The site on this DUF1851 domain-containing protein from Ruminococcus posed a problem of mixed chemistry. A β-strand offered backbone hydrogen bonds, while around it aromatic and aliphatic side chains lay among many aspartates and glutamates. A binder had to cover nonpolar surface while accommodating charged groups that are costly to take out of water. The structures were modeled, so every effect on binding described here is a computed prediction and was never measured.

Target sequence: MLKDYVKFRDIDVSRIEQYKGRLPEELFDFWREFGLGTFYNGYLKAIDPNEYIELVQQSYFDGEVTIPIFATAFGDIITWEDNKYIGILKYRYQDSDIISTGFEDFFEEVEEGILDDDYFTIKKYNAAVKKYGELEYDECFGYVPLLALGGKESVKNLKKVKMREHIALIAELTDGI

Starting minibinder, 63 residues: MRRSSRNSFSVRRGRKRVRAYRDDEGRLVAVIEDLDGGDEEYFRVDDADSPVDAAKEIFEAYV

Predicted structure:
């Protein structure tokens, strides 16, 4: 899994002190070794929590106990929730779930592929990459028109969009999650 | 921006999942699902305030 890591940049080391006690130590080890970048064939992305935490706090009902840590190629935000859970905020669907109960357990589940169909929609991702090419670090595949506005969930309606701006647009046009 | 309302929520670890929702009478129900065998066990969760709290409560108690 991490053998395919493509580093984008180092994360600001002050993040470790900022989030000490609020994020798992294993994530700090991950940051030190890999920084910010992409993995899992470009599907998953390590993000700087500070770039998304205000959005999550404003758009997710449990946002005050929820820290964004990864993202998917569809602009879902993977979180550390209640200092215990790995969650997924699916802005494309206005939906969320807990998908693991530990940082290391999450990586095992990803490696085994058990999240691919139910949460990650990996087949649509593979088709989107085949049709439109690979994503840059700051991009995701977004439905245009948005699903919340009546768009159809089809690969032909996916576009490469700037991820943070796209998520913010969805959150503003909907009731959040 | 309005806060999202939650009709259902799930907590998964590996191949066990707890899904919680409000039934037709507005009562909180949680179901423990064994995703390998399809087995389900249902709970009524009268002491929770939301599907999120219900799912987490049942998950922590039984999974």
């Amino acid at each position: 899994m991490l053998k395919d890591y493509v580093k984008f940049r180092d994360i600001d080391v002050s993040r470790i002190e900022q989030y000490k006690g609020r994020l798992p130590e294993e994530l700090f080890d991950f940051w030190r070794e890999f920084g910010l970048g992409t993995f899992y064939n470009g599907y998953l992305k390590a993000i700087d929590p500070n770039e998304y935490i205000e959005l999550v706090q404003q758009s997710y009902f449990d946002g005050e106990v929820t820290i964004p840590i990864f993202a998917t190629a569809f602009g879902d935000i993977i979180t550390w929730e209640d200092n215990k859970y790995i969650g997924i905020l699916k802005y494309r669907y206005q939906d969320s779930d807990i998908i693991s109960t530990g940082f290391e357990d999450f990586f095992e589940e990803v490696e085994e592929g058990i999240l691919d169909d139910d949460y990650f929609t990996i087949k649509k991702y593979n088709a989107a990459v085949k049709k439109y090419g690979e994503l840059e670090y700051d991009e995701c595949f977004g439905y245009v028109p948005l699903l919340a506005l009546g768009g159809k969930e089809s690969v032909k309606n996916l576009k490469k969009v700037k991820m943070r701006e796209h998520i913010a647009l969805i959150a503003e046009l909907t009731d959040g999650i | 921006m309005r806060r999202s309302s939650r009709n259902s929520f799930s907590v998964r670890r590996g191949r066990k999942r707890v899904r919680a929702y409000r039934d037709d009478e507005g009562r909180l129900v949680a179901v423990i699902e064994d995703l390998d065998g399809g087995d389900e066990e249902y709970f009524r969760v009268d002491d929770a305030d939301s599907p999120v709290d219900a799912a987490k409560e049942i998950f922590e108690a039984y999974v």

In the starting model, the binder's first strand paired with the target, Ser10 and Arg12 forming backbone hydrogen bonds along target Asp97, Ile98 and Ser100. The binder's helix lay against target Phe61, Tyr85 and Thr101, and its N-terminal loop reached toward the target's C-terminus.

Step 1 made the substitutions M1A and R3L in the N-terminal loop, where neither Met1 nor Arg3 had a lasting contact with the target. Predicted binding was essentially unchanged, and the starting design remained the current lead. Ala1 and Leu3 found no partners either, which probably explains why the altered size and charge mattered so little.

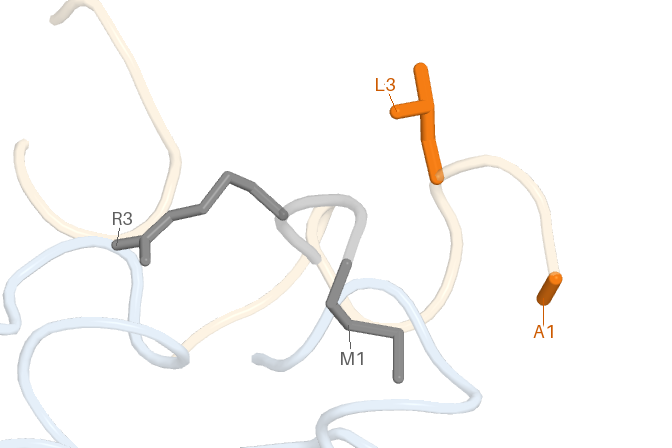
M1A and R3L, with the old binder laid onto the new pose, old side chains in gray and new ones in orange; target residues, blue in close-ups, are too distant to appear here. Only one of the repeated predictions is pictured each time, with dashes for its possible hydrogen bonds; a bond that most other predictions lack is treated as absent in the text.

Step 2 combined F9I in the first strand with V52A in the helix. Phe9 had rested on target Ser96, Asp97 and Ile98, and Val52 on target Phe61. Predicted binding became far weaker, and the pair was dropped. The variant could not be placed reliably on the target. Both substitutions removed nonpolar bulk, so poorer packing is a plausible cause, though their effects could not be separated.

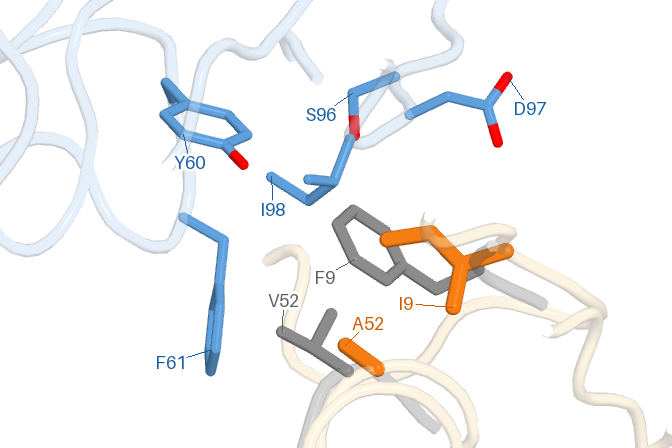
F9I and V52A, shown with target Tyr60, Phe61, Ser96, Asp97 and Ile98.

Step 3 introduced R6M and V52S, replacing a loop residue and a helix residue that both leaned on target Phe61. The result was stronger predicted binding, and this variant became the current lead. Met6 made no persistent contact, Ser52 still met Phe61, and binder Phe9 now reached that ring too. The new aromatic contact may have supplied the gain, but either substitution could have allowed it.

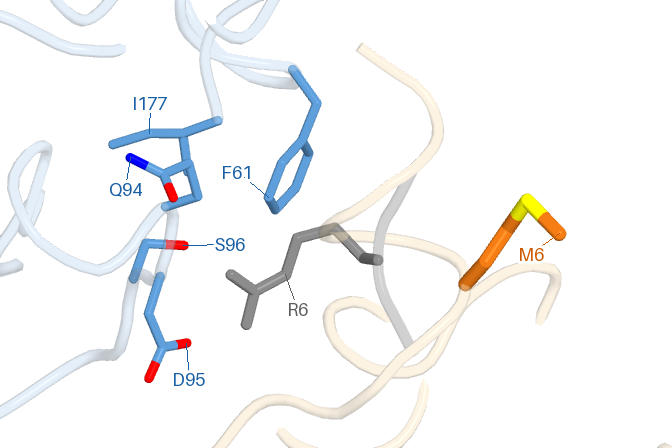
R6M, shown with target Phe61, Gln94, Asp95, Ser96 and Ile177.

Step 4 applied F9D, R12Y, R15E and K56H. Phe9 had covered target Phe61 and Ser96 through Ile98, Arg12 had joined the strand pairing and formed a salt bridge with target Asp118, and Arg15 had grazed target Ile114. Lys56, on the helix, had bridged to target Asp62, Glu81 and Asp82. Binding was predicted to be much weaker, so nothing was kept. No trustworthy pose emerged. Losing an aromatic ring while making the binder more negative probably suited this acidic surface poorly.

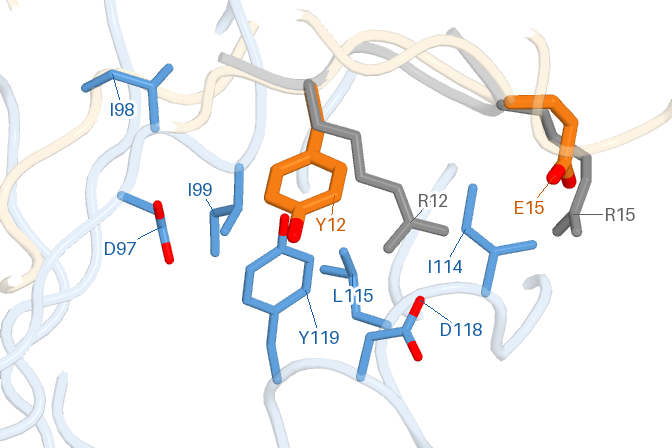
R12Y and R15E, laid onto the earlier design's pose, near target Asp97, Ile98, Ile114, Asp118 and Tyr119.

Step 5 made the loop substitutions M6R and R15Y. Met6 had lacked a regular partner, and Arg15 had only brushed target Ile114. Predicted binding grew stronger, and both were carried forward. The restored Arg6 now formed salt bridges with target Asp95 and Asp97, in place of its original contact with Phe61. Tyr15 settled against Ile114, and binder Arg17 gained a salt bridge to target Asp118. Better charge pairing and a ring over a nonpolar side chain may both have contributed.

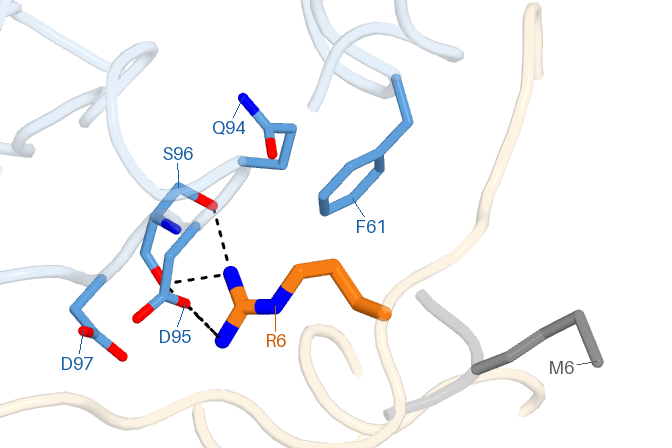
M6R, with the old binder laid onto the new pose, near target Phe61, Gln94, Asp95, Ser96 and Asp97.

Step 6 paired R2I with S10Q. Arg2 had no stable contact in the current lead, while Ser10 hydrogen-bonded to target Asp97 and the backbone of Ile98. The variant had weaker predicted binding and was set aside. Gln10 kept the backbone bonds but traded the side-chain bond to Asp97 for one to target Tyr119, and Ile2 skimmed target Phe61. The bridge from binder Arg17 to target Asp118 also disappeared. These losses may have outweighed the new contacts.

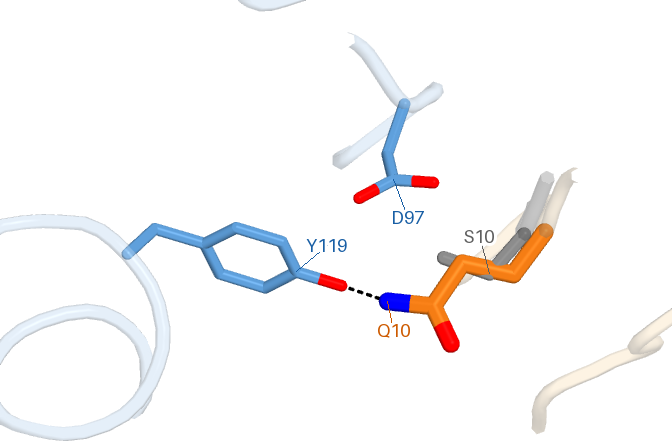
S10Q, shown with target Asp97 and Tyr119.

Step 7 brought in R3E, R13K, D36A and G37T. Arg3 had by now formed hydrogen bonds to the backbone of target Gln58 and Asp175, and Arg13, on the first strand, bonded to target Thr101. Binder Asp36 and Gly37 had no regular partners. Predicted binding stayed about level, leaving the current lead in place. Lys13 held Thr101 and added a salt bridge to target Asp105. Glu3 only grazed target Phe61, binder Ser4 came to rest on that ring, and Ala36 and Thr37 stayed unengaged. Gains and losses possibly canceled.

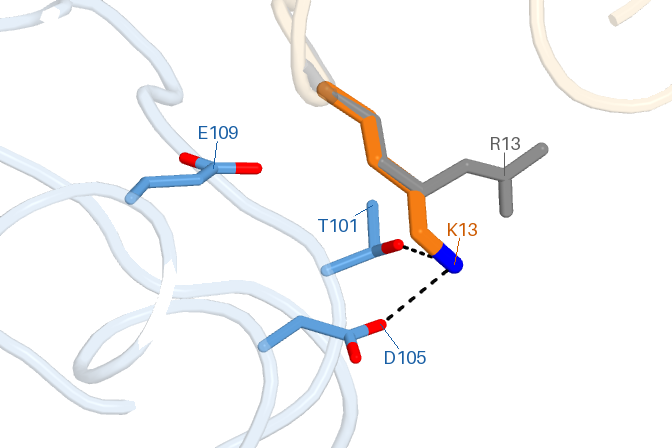
R13K, shown with target Thr101, Asp105 and Glu109.

Step 8 changed the tip of the binder with M1F and R2G, where neither original residue consistently touched the target. There was no appreciable shift in predicted binding, and the substitutions were not retained. Phe1 and Gly2 were equally unengaged. Binder Arg17 lost its bridge to target Asp118, which suggested that this bridge contributed little and was unlikely to explain step 6 alone.

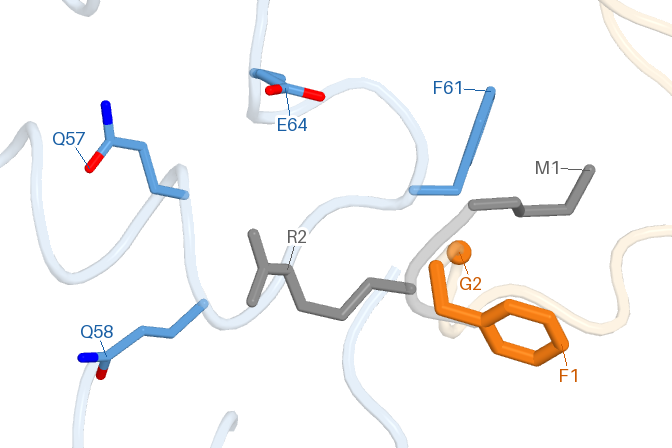
M1F and R2G, shown with target Gln57, Gln58, Phe61 and Glu64.

Step 9 replaced four arginines through R2T, R3T, R6H and R13E. Arg2 had been free, Arg3 had bonded to target Gln58 and Asp175, Arg6 had bridged to target Asp95 and Asp97, and Arg13 had held target Thr101. Predicted binding came out weaker, and the current lead stood. Thr2 bonded to the Asp175 backbone, and Thr3 brushed target Ile177. His6 contacted target Gln94 and Asp95 without salt bridges, while Glu13 kept Thr101 but sat close to target Asp105 and Glu109. Lost attraction and new repulsion were the likely costs.

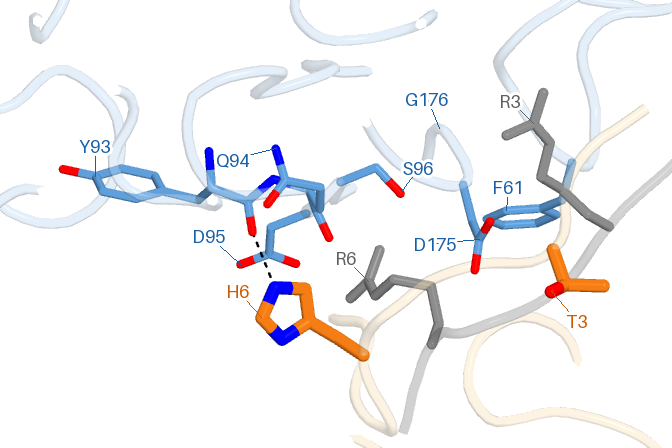
R6H and R3T, shown with target Phe61, Gln94, Asp95, Asp175 and Gly176.

Step 10 consisted of S4V, S10Y, R13H and E60F. Ser4 had no lasting contact, Ser10 had bonded to target Asp97 and Ile98, and Arg13 to target Thr101. On the helix, Glu60 had paired with target Lys84 and hydrogen-bonded to target Tyr85. Far weaker predicted binding ruled the set out. Without a dependable pose the cause remained uncertain, although a bulky ring at position 10 or the loss of Glu60's polar contacts could have played a part.

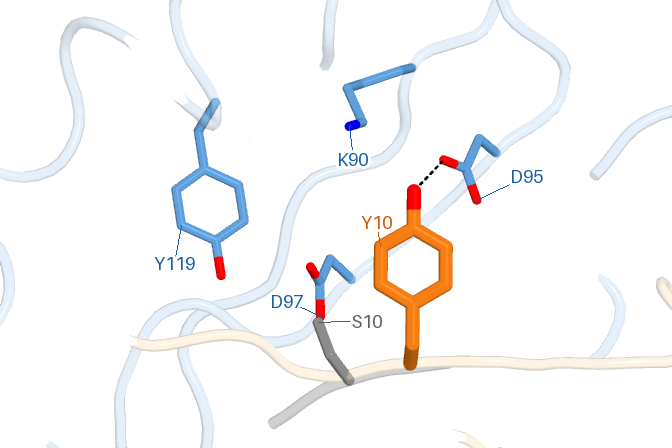
S10Y, shown with target Lys90, Asp95, Asp97 and Tyr119.

Step 11 introduced S4E, S5N, R17Q and E40R. Of the old residues, only Arg17, on the second strand, had a consistent partner, target Asp118. The variant was predicted to bind more strongly and became the current lead with all four substitutions. Glu4 lay against target Phe61, Asn5 lightly touched target Asp175 through Ile177, and Gln17 gave up the salt bridge and grazed target Tyr119. Arg40 made no regular contact. A better-seated N-terminal loop may have helped, but these modest contacts did not clearly explain the gain.

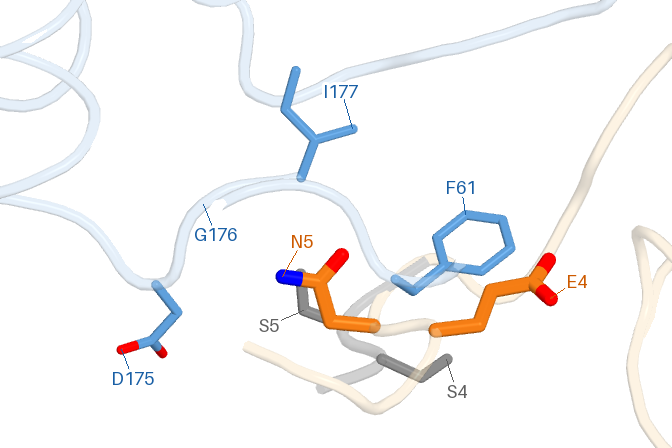
S4E and S5N, shown with target Phe61, Asp175, Gly176 and Ile177.

Step 12 altered the first strand with V11S and R12F. Val11 had rested on target Ile98, while Arg12 had paired with the backbone of target Ile98 and Ser100 and extended its side chain to target Asp118 and Tyr119. Predicted binding was much weaker, and both were discarded. The model gave no reliable placement. Serine offers little nonpolar surface and phenylalanine cannot form a salt bridge, so either could have undermined the support for the strand pairing.

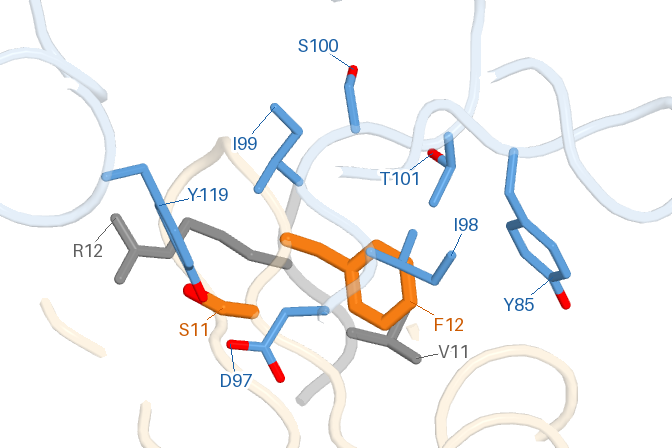
V11S and R12F, laid onto the earlier design's pose, near target Tyr85, Ile98, Ser100 and Tyr119.

Step 13 combined R2Y, R6T, V11L and Y15V. Arg2 had skimmed target Phe61, Arg6 had bridged to target Asp95 and Asp97, and Val11 and Tyr15 had covered target Ile98 and Ile114, respectively. This set made predicted binding far weaker and was not kept. Its pose was too uncertain to read. Removing the Arg6 charge, shrinking residue 15 or replacing a strand-favoring valine with the longer leucine might each have been responsible.

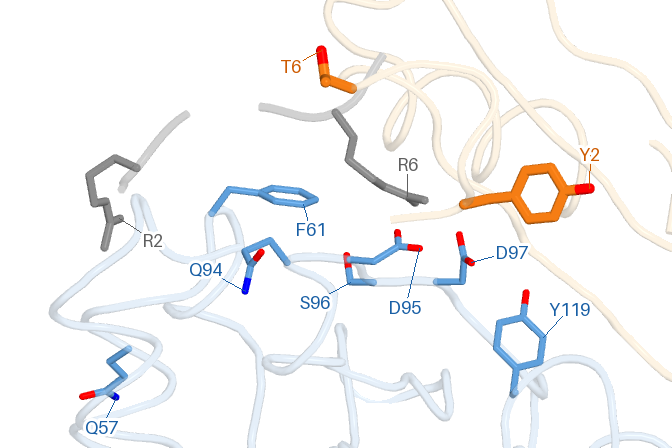
R2Y and R6T, laid onto the earlier design's pose, near target Gln57, Phe61, Asp95 and Asp97.

Step 14 added a hydroxyl to each of two rings through F9Y and F59Y. Phe9 had sat against target Phe61 and Ser96 through Ile98, and Phe59, on the helix, against target Thr101. Predicted binding turned far weaker, so the current lead was retained. Yet both tyrosines kept those contacts, Tyr59 added a hydrogen bond to Thr101, and binder Arg13 gained a salt bridge to target Asp105. The contacts therefore did not explain the loss. One possibility was the cost of removing a hydroxyl from water at either position.

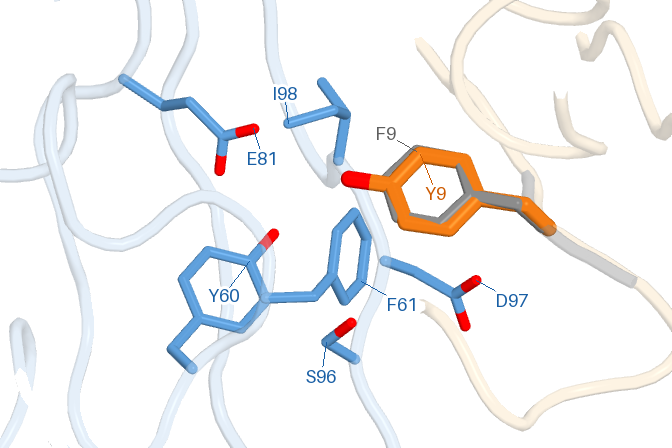
F9Y, shown with target Tyr60, Phe61, Glu81, Ser96, Asp97 and Ile98.

Step 15 made R13T and Y15F, where Arg13 had bonded to target Thr101 and Tyr15 had lain on target Ile114. Weaker binding was predicted, and neither substitution went forward. Thr13 and Phe15 preserved the same contacts, leaving no obvious cause. Losing a positive charge near target Asp105 and Glu109 would fit the earlier variants with lysine and glutamate at position 13, but the missing Tyr15 hydroxyl could also have mattered.

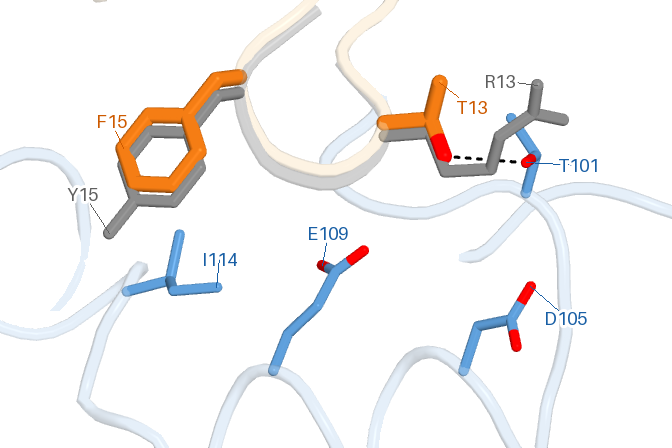
R13T and Y15F, shown with target Thr101, Asp105, Glu109 and Ile114.

Step 16 applied E4I, R13Y, S52V and K56I. Glu4 and Ser52 had touched target Phe61, and Arg13 target Thr101. Lys56 had lain along target Tyr85 while bridging to target Asp62, Glu81 and Asp82. Predicted binding was weaker by a wide margin, and the variant was dropped. No convincing pose was found. Isoleucine facing a cluster of carboxylates was a likely liability, although no step changed Lys56 alone.

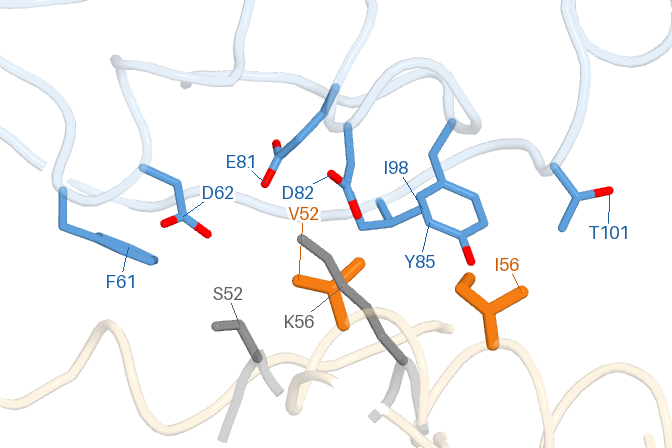
K56I and S52V, shown with target Phe61, Asp62, Glu81, Asp82 and Tyr85.

Step 17 introduced V11M and R12V. Val11 had covered target Ile98, and Arg12 had combined strand pairing with contacts to target Asp118 and Tyr119. The prediction was for much weaker binding, and the current lead stayed. The variant had no well-defined position on the target. Since valine generally suits a strand, the lost arginine contacts or a poor fit of methionine seemed likelier causes than backbone preference at position 12.

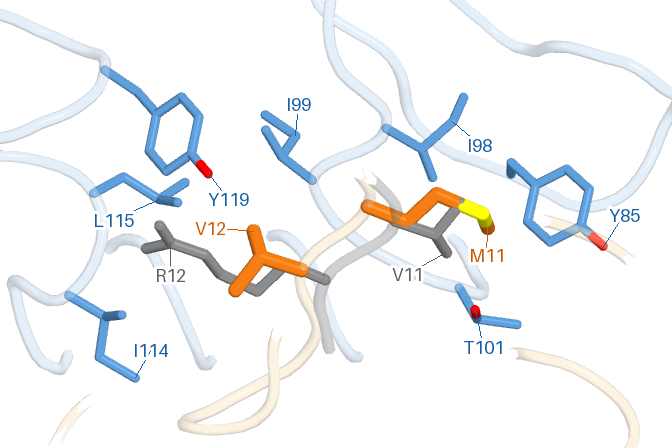
V11M and R12V, laid onto the earlier design's pose, near target Tyr85, Ile98, Ile99, Ile114 and Tyr119.

The best design overall came from step 11, with far stronger predicted binding than the start and a confidently modeled interface. It carried S4E, S5N, R15Y, R17Q, E40R and V52S, with Arg6 replaced and then restored along the way.

Final sequence: MRRENRNSFSVRRGYKQVRAYRDDEGRLVAVIEDLDGGDREYFRVDDADSPSDAAKEIFEAYV

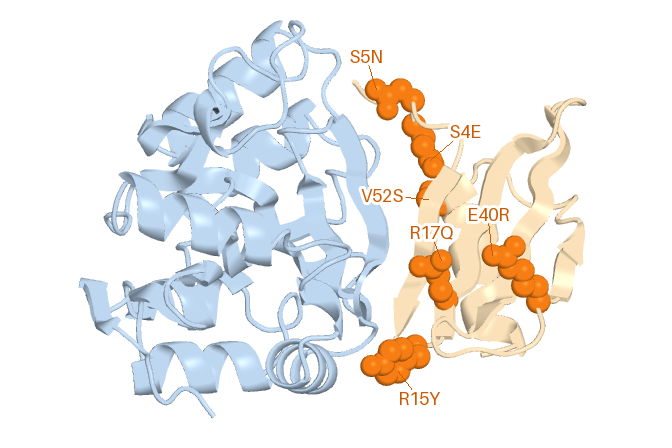
The whole final complex, with the target in pale blue, the binder in pale orange and the side chains that differ from the start as orange spheres.

The predictions favored a binder strand paired with target Asp97 through Ser100. Along it, the preferred side chains were Phe9 against target Phe61 and Ile98, a small polar Ser10, a compact Val11 on Ile98, and Arg12 reaching target Asp118 and Tyr119. Positive charge was favored where it faced target acids: Arg6 by Asp95 and Asp97, arginine or lysine at position 13 near Asp105, and Lys56 among Asp62, Glu81 and Asp82. The best model also placed Tyr15 on target Ile114, Glu4 and Ser52 on target Phe61, Phe59 on target Thr101, and Glu60 by target Tyr85.

Predicted binding was weaker in variants that removed the charges facing those acids, replaced Val11 or Arg12, enlarged Ser10, replaced Phe9 with a smaller residue, or turned Phe9 and Phe59 together into tyrosines. Changes confined to the binder's first three residues offered little. Because substitutions always came in groups, these preferences are better supported as a pattern than at any single position.